Target, a type II toxin-antitoxin system HicA family toxin from Aphanothecaceae: MNYPKIRYRELEKVILSLNFISLSTEGTQKVFEHPSGALIILPDYSENQEVSPTHIAAIARILDEFNIMNKLDFETFLENSLSFSTK

Starting nanobody: DVQLVESGGGLVHPGGSLRLSCAASGRTSSINAYGWFRQAPGKDREFVAAISLRGGYTYYADSVQGRFTISRDNDKNSVYLQMNSLKPEDTAVYYCAALTRSYDDNRRKRTFYWGRGTQVTVSS

Modelled complex:
Amino acid sequence: MNYPKIRYRELEKVILSLNFISLSTEGTQKVFEHPSGALIILPDYSENQEVSPTHIAAIARILDEFNIMNKLDFETFLENSLSFSTK
Amino acid sequence: DVQLVESGGGLVHPGGSLRLSCAASGRTSSINAYGWFRQAPGKDREFVAAISLRGGYTYYADSVQGRFTISRDNDKNSVYLQMNSLKPEDTAVYYCAALTRSYDDNRRKRTFYWGRGTQVTVSS
Repeated sequence: MNYPKIRYRELEKVILSLNFISLSTEGTQKVFEHPSGALIILPDYSENQEVSPTHIAAIARILDEFNIMNKLDFETFLENSLSFSTK
Repeated sequence: DVQLVESGGGLVHPGGSLRLSCAASGRTSSINAYGWFRQAPGKDREFVAAISLRGGYTYYADSVQGRFTISRDNDKNSVYLQMNSLKPEDTAVYYCAALTRSYDDNRRKRTFYWGRGTQVTVSS
């Protein structure tokens, strides 16, 4: 696993900064849509809950598949974003 | 080591615009990202904006999203903050920051370098 530990609220900010829009749902899932058509669906994380490495890897794959950000760039961006947000 | 010098601060009326500049010198090849922070009198320093040099990806604090734009000029080792629709709440000393990864450190250690700051005052 090459990804840093991240809380849901931090990951959400990263997703939104990449031009995703949070979608309202009737359920408890977290849903984000990108103009390219990419869709990120996550379970009902609380703000302080640490995000599973499996979900972070799935996000990285979606970003790469839709040409939003390659996996190496995502790893770097996530690390940088966390470094600035925790300072 | 990295030295950072901010410029472009000043006095501006609410609703106005201002552009901050930051010039980096020294070991600039080690820089992974630039950022802007600000500190109002009597308050803690807070994050404003960052740009990752790999890919040019940007990240903003909620309070400035849509109003501020960070950009860079790699040829000049410079980073900029365009501030539009300024509010009295934006009044602060603005600090340029550079985030480096040392080749002598373990890969989990990152070093911040800071400028001396430039004052921005938004007042009628």

The site is a largely helical surface where the target's hydrophobic Met69, Phe77 and Phe84 lie among polar residues such as Asp73, Glu79 and Asn80. The nanobody meets it with its three binding loops (CDRs) and part of its framework. Numbering runs sequentially along each chain, without an antibody scheme.

All structures and binding changes here are computational predictions, not measurements. Each mutant is compared with the parent sequence, the best design up to that point.

## Mutant 1

What does Gly35Lys/Tyr57Arg/Tyr59Phe do? Gly35 grazes target Phe84, while in CDR2 Tyr57 rests on target Met69, Asp73 and Phe77, and Tyr59 on target Lys13.

Result: It is predicted to bind worse and has no reliable placement. Arginine may suit the Met69/Phe77 patch less than a ring does, but any of the replacements could be responsible.

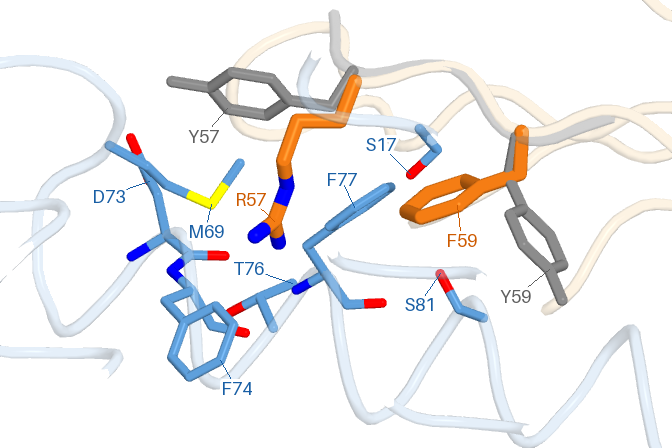
Tyr57Arg/Tyr59Phe overlaid on the parent pose near target Met69, Asp73 and Phe77, with old side chains gray, new ones orange and target residues blue. In every panel, a dashed line is a polar contact in that particular model; the text goes by what most predictions agree on, which may be fewer bonds.

## Mutant 2

How does Ala33Ile/Tyr59Arg/Arg110Tyr fare? Ala33 touches target Asn80 and Phe84, and Tyr59 target Lys13. In CDR3, Arg110 forms a salt bridge with target Glu79 and a hydrogen bond with Asn80.

Result: The mutant ranks lower, and its position on the target is uncertain. Arg59 could be repelled by target Lys13, although that replacement is not tested alone.

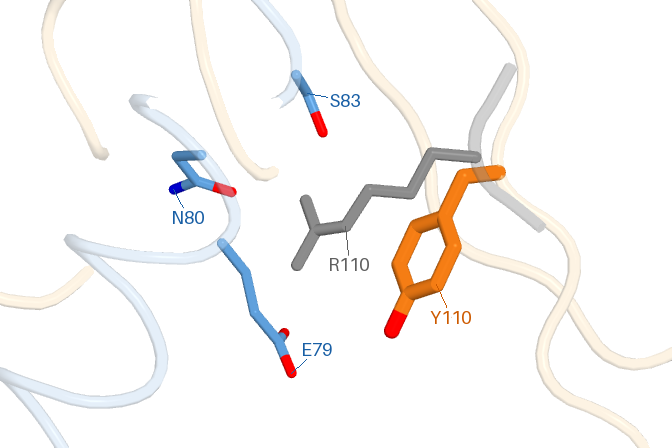
Arg110Tyr overlaid on the parent pose beside target Glu79, Asn80 and Ser83.

## Mutant 3

What follows from Tyr57Trp/Asn106Asp/Arg110Glu? Tyr57 lies on target Met69, Asp73 and Phe77, Arg110 pairs with target Glu79, and Asn106 has no lasting contact.

Result: The modelled interaction gets stronger, and this becomes the parent sequence. Trp57 keeps tyrosine's contacts, reaches target Leu18 and Ile68, and hydrogen-bonds to Asp73. Its larger ring, with an NH donor, plausibly suits a hydrophobic patch edged by an acid. Glu110 hydrogen-bonds to target Ser83, binder Arg101 engages target Glu79 and Asn80 more closely, and Asp106 stays clear. The credit cannot be divided.

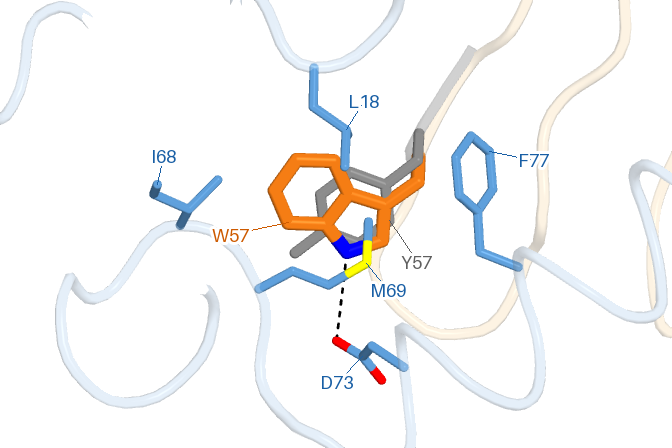
Tyr57Trp among target Leu18, Ile68, Met69, Asp73 and Phe77.

## Mutant 4

What is the effect of Tyr34Gln/Arg101Ile? Tyr34 only brushes target Phe84. Arg101 forms a salt bridge with target Glu79 and hydrogen bonds to its backbone, Asn80 and Ser83.

Result: The predicted effect is negative. Gln34 remains peripheral, and Ile101 scarcely reaches target Asn80. Isoleucine cannot make arginine's polar bonds, a likely cost despite a new salt bridge between binder Asp62 and target Lys13.

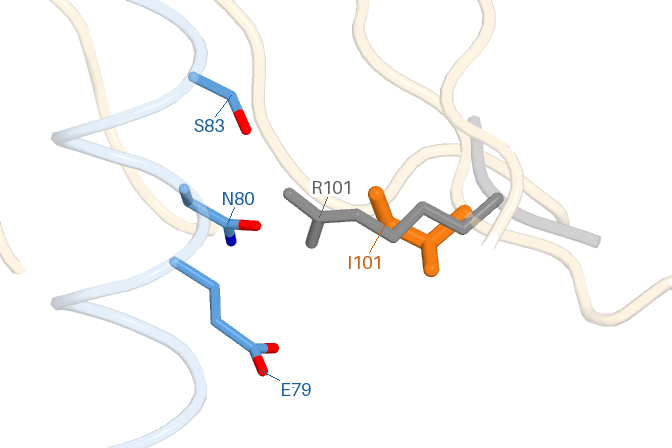
Arg101Ile beside target Glu79, Asn80 and Ser83.

## Mutant 5

What happens with Ala50Trp/Ser52Ile/Thr100Glu? In CDR2, Ala50 touches target Phe84 and Ser52 hydrogen-bonds to target Asn80. Thr100 makes no regular contact.

Result: This mutant is predicted to bind better, so all three replacements join the parent sequence. Trp50 spans target Phe77, Asn80, Ser81 and Phe84, and Ile52 sits against Thr76, Phe77 and Asn80. Glu100 stays off the target. Covering the helix's phenylalanines more fully probably outweighs the lost hydrogen bond, though no replacement is isolated.

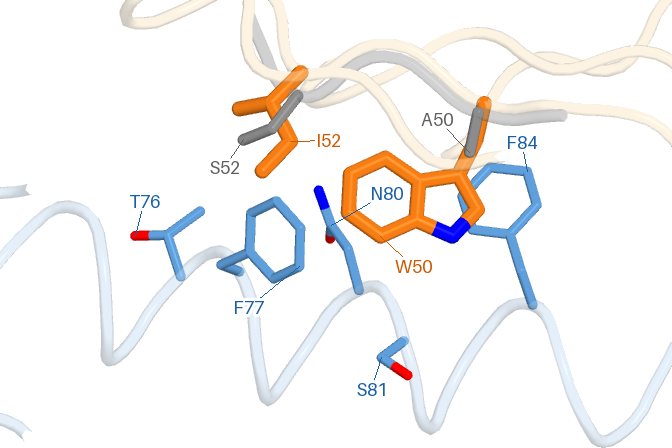
Ala50Trp/Ser52Ile against target Thr76, Phe77, Asn80, Ser81 and Phe84.

## Mutant 6

How does Trp57Leu/Leu99Met compare? Trp57 covers target Leu18, Met69 and Phe77 and hydrogen-bonds to Asp73. Leu99 leans on target Phe84.

Result: It ranks far lower, with no dependable binding geometry. Leucine is hydrophobic but lacks tryptophan's breadth and hydrogen-bond donor, which may matter here. Met99 could also contribute.

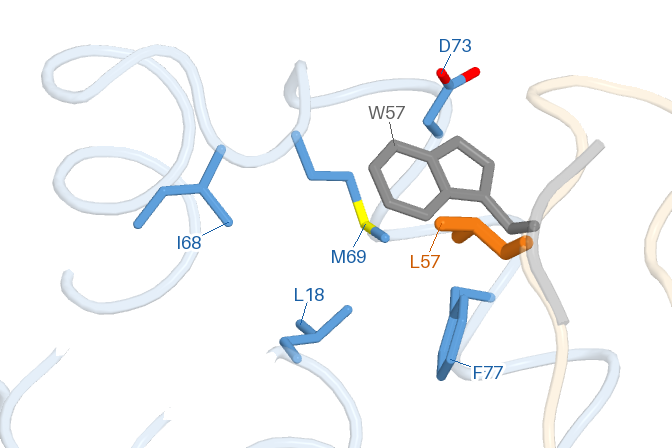
Trp57Leu overlaid on the parent pose near target Leu18, Met69, Asp73 and Phe77.

## Mutant 7

What comes of Trp50Ala/Ile52Phe/Glu110Arg? Trp50 bridges target Phe77 and Phe84, Ile52 meets target Thr76, Phe77 and Asn80, and Glu110 hydrogen-bonds to target Ser83.

Result: The calculation strongly disfavors it and cannot place it with confidence. Ala50 and Arg110 are both accommodated in the starting design, so the trouble may lie in combining their return with a bulky Phe52.

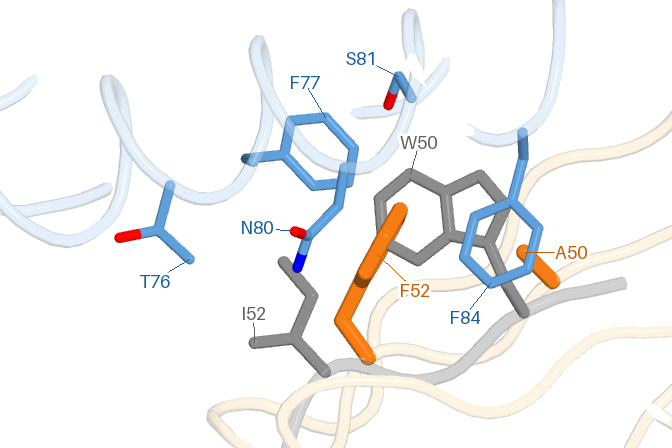
Ile52Phe/Trp50Ala beside target Thr76, Phe77, Asn80 and Phe84.

## Mutant 8

What does Tyr59Gln/Phe112His change? Tyr59 now lies against target Lys13, Ser17 and Phe77. In CDR3, Phe112 contacts target Ser83, Phe84 and Lys87.

Result: The modelled interaction gets much weaker, and no clear pose emerges. Both replacements put smaller, more polar groups beside a target phenylalanine, probably giving up nonpolar contact.

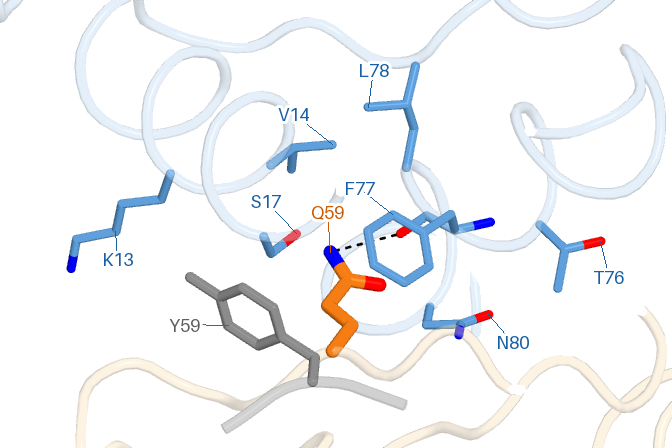
Tyr59Gln near target Lys13, Ser17 and Phe77.

## Mutant 9

Where does Tyr59Gly/Arg101Gln/Phe112Leu rank? Tyr59 and Phe112 adjoin target Phe77 and Phe84, respectively. Arg101 pairs with target Glu79 and hydrogen-bonds to Asn80 and Ser83.

Result: It ranks far below the parent sequence, without a trustworthy pose. Two rings and a positive charge disappear together, so the cause cannot be narrowed down.

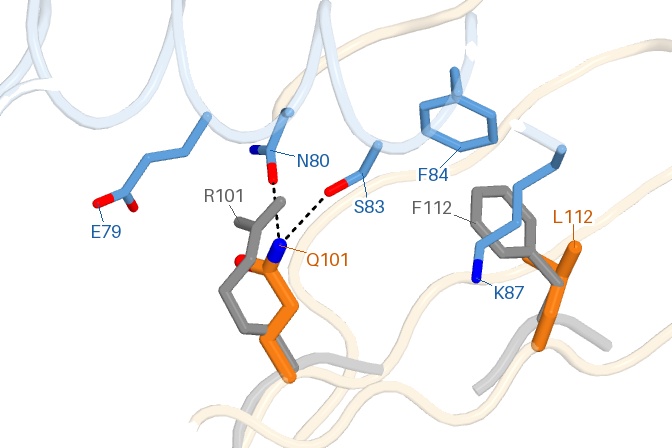
Arg101Gln/Phe112Leu near target Glu79, Asn80, Ser83, Phe84 and Lys87.

## Mutant 10

How does the model respond to Tyr34Trp/Gly35Phe/Arg101Lys? Tyr34 and Gly35, in CDR1, skim target Phe84, while Arg101 bonds to target Glu79, Asn80 and Ser83.

Result: Predicted binding is much worse, and the placement is unresolved. Lysine keeps the charge but offers less hydrogen bonding than arginine, and the added CDR1 bulk may crowd neighboring binder residues.

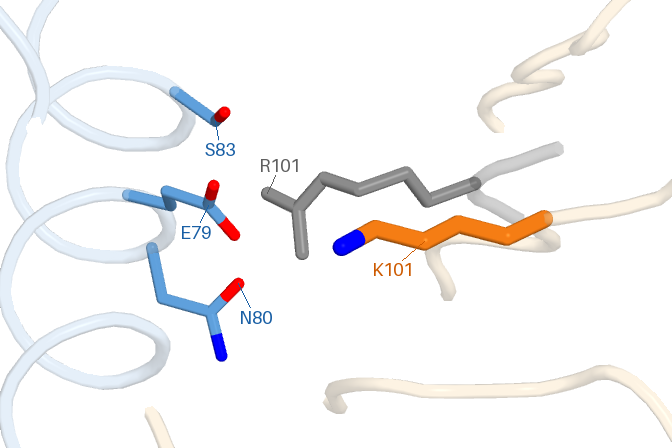
Arg101Lys overlaid on the parent pose beside target Glu79, Asn80 and Ser83.

## Mutant 11

What about Ile52Val/Tyr59Asp/Phe112Leu? Ile52 and Tyr59 both touch target Phe77, and Phe112 lies along target Ser83, Phe84 and Lys87.

Result: The predicted effect is strongly negative, with no convincing pose. All three side chains shrink, likely leaving the target's rings less covered. Any attraction between Asp59 and target Lys13 appears insufficient to compensate.

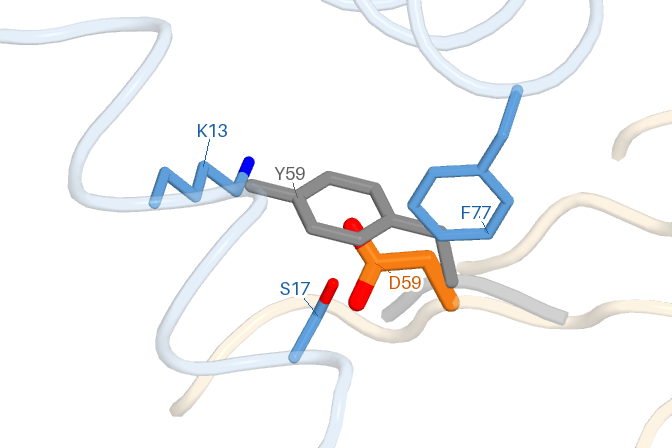
Tyr59Asp near target Lys13, Ser17 and Phe77.

## Mutant 12

What does Asn32Asp/Tyr34Asn bring? Both positions are on the CDR1 fringe, where Asn32 grazes target Asn80 and Tyr34 grazes target Phe84.

Result: The calculation favors it, and it becomes the parent sequence. Asp32 has no persistent contact, and Asn34 still only brushes target Phe84. Binder Trp57 loses touch with target Leu18, and binder Arg101 loses its salt bridge to target Glu79. The contacts do not explain the gain.

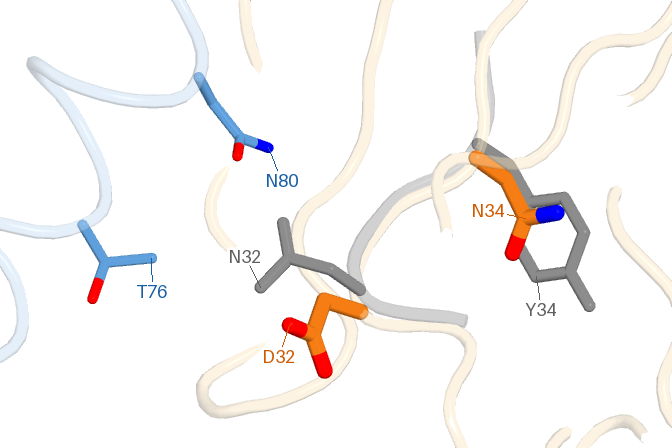
Tyr34Asn/Asn32Asp near target Thr76 and Asn80.

## Mutant 13

How does Asn34Glu/Glu110His turn out? Asn34 is at the edge of target Phe84, and Glu110 hydrogen-bonds to target Ser83.

Result: It is predicted to bind far worse, and its pose is uncertain. Histidine may not preserve the Ser83 bond, or a charge at position 34 may be unwelcome. The old contacts alone hardly explain so large a drop.

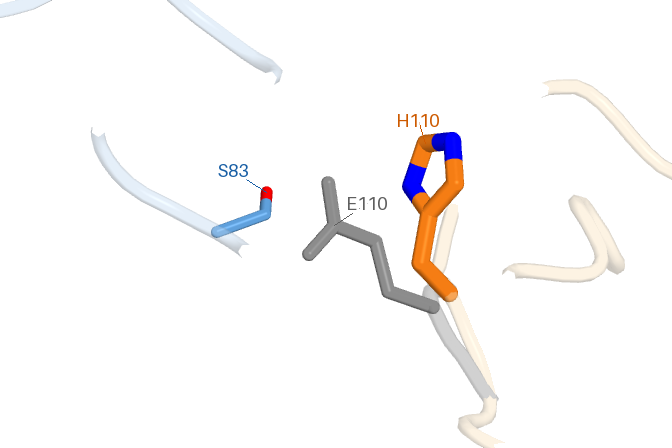
Glu110His overlaid on the parent pose beside target Ser83.

## Mutant 14

What is the outcome of Trp50Ala/Arg54Ser/Phe112Ile? Trp50 and Phe112 both contact target Phe84. In CDR2, Arg54 rests on target Leu72 and forms a salt bridge with Asp73.

Result: The mutant is heavily disfavored by the calculation, which finds no reliable pose. Removing two rings around target Phe84 along with a charge pair plausibly weakens several parts of the interface at once.

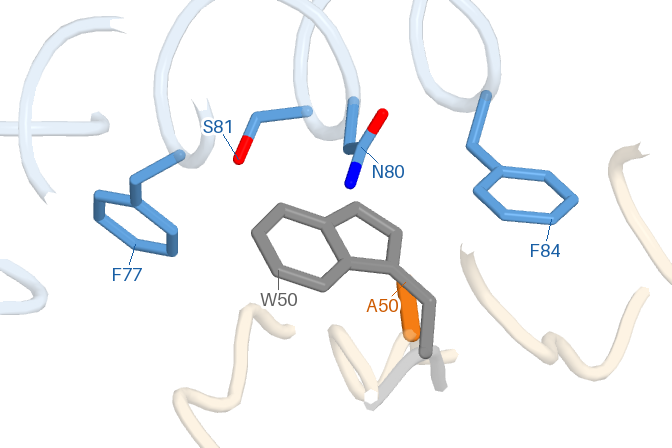
Trp50Ala beside target Phe77, Asn80, Ser81 and Phe84.

## Mutant 15

What happens on making Ala33Phe/Ile52Leu? Ala33 sits against target Phe84, and Ile52 against target Thr76, Phe77 and Asn80.

Result: The modelled interaction becomes far weaker, and the nanobody shifts. Phe33 lands on target Thr76 and Phe77, while Leu52 moves to Met69 and Asp73. Binder Trp50 loses target Asn80 and Ser81, and new bonds to target Lys13 do not make up the loss. The large Phe33 may be displacing its neighbors.

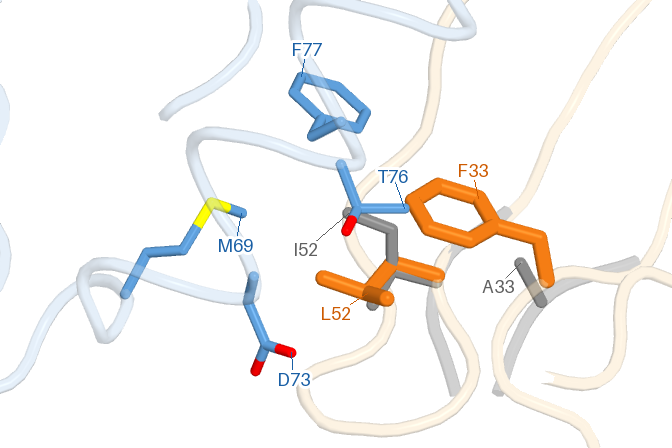
Ile52Leu/Ala33Phe near target Met69, Asp73, Thr76 and Phe77, with the old binder overlaid on the new pose.

## Mutant 16

How does Ala33Ser/Ile52Met/Leu99Gly perform? Ala33 and Leu99 both touch target Phe84, while Ile52 meets target Thr76, Phe77 and Asn80.

Result: It ranks much lower, in an altered pose. Ser33 just reaches target Asn80, Met52 keeps Thr76 and Phe77 but not Asn80, and Gly99 has no stable contact. Thinner nonpolar cover on target Phe84 is a likely cause.

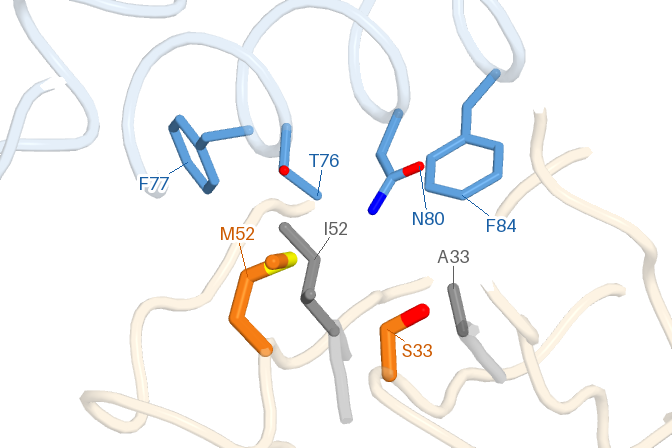
Ile52Met/Ala33Ser near target Thr76, Phe77, Asn80 and Phe84.

## Mutant 17

What does Ala33His/Gly35Met/Phe112Asp do? Ala33 contacts target Phe84, Gly35 skims it, and Phe112 lies against target Ser83, Phe84 and Lys87.

Result: The predicted effect is sharply negative, and the binder moves. His33 hydrogen-bonds to target Asp73 and touches Thr76, while Met35 and Asp112 make no lasting contact. Binder Ile52 leaves target Thr76 and Phe77. The new polar bond apparently cannot replace the lost packing.

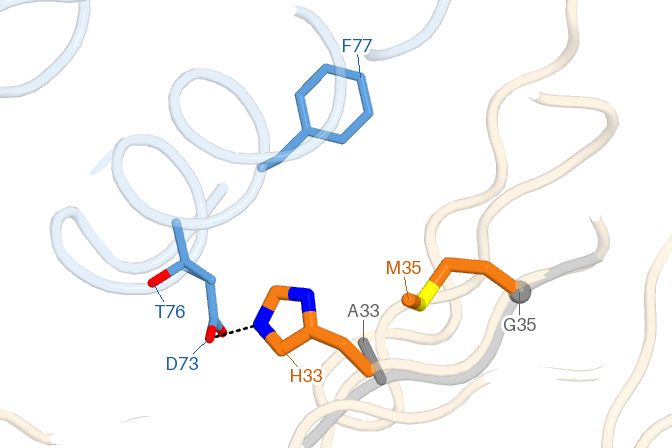
Ala33His/Gly35Met near target Asp73, Thr76 and Phe77, with the old binder overlaid on the new pose.

## The best design

The overall best is mutant 12, carrying Asn32Asp/Tyr34Asn/Ala50Trp/Ser52Ile/Tyr57Trp/Thr100Glu/Asn106Asp/Arg110Glu. It ranks far above the start, and its interface is confidently predicted.

Final sequence: DVQLVESGGGLVHPGGSLRLSCAASGRTSSIDANGWFRQAPGKDREFVAWIILRGGWTYYADSVQGRFTISRDNDKNSVYLQMNSLKPEDTAVYYCAALERSYDDDRRKETFYWGRGTQVTVSS

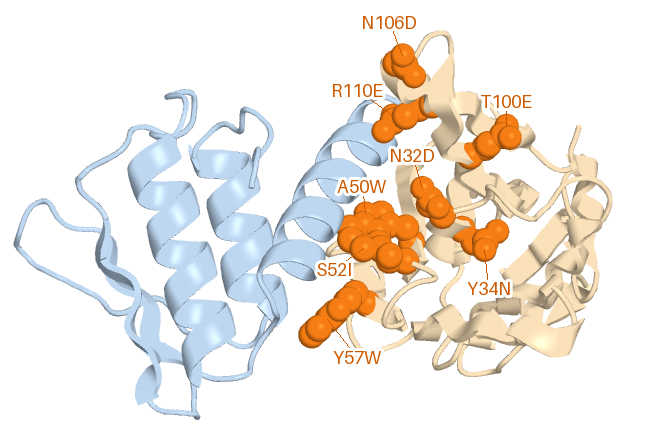
The final complex, with the target pale blue, the binder pale orange and side chains that differ from the start as orange spheres.

## What does this target want from a binder?

The predictions favor broad nonpolar cover of target Phe77 and Phe84. Binder Trp50 spans both. Ile52, Trp57 and Tyr59 surround target Phe77, with Trp57 also covering Met69 and hydrogen-bonding to Asp73. Binder Ala33, Phe37, Phe47, Leu99 and Phe112 enclose target Phe84, while binder Phe37, Phe112 and Trp114 meet target Lys87.

Around this core, the favored design has long polar side chains. Binder Arg54 and Arg108 pair with target Asp73 and Glu79, and binder Arg101 and Glu110 hydrogen-bond to target Asn80 and Ser83, respectively.

The predictions argue against removing the rings at binder positions 50, 57, 59 and 112, adding bulk at 33 or 35, and exchanging Ile52 or Arg101, even for similar residues. Because every mutant combines replacements, these preferences are inferred from the overall pattern and are not established for any single position.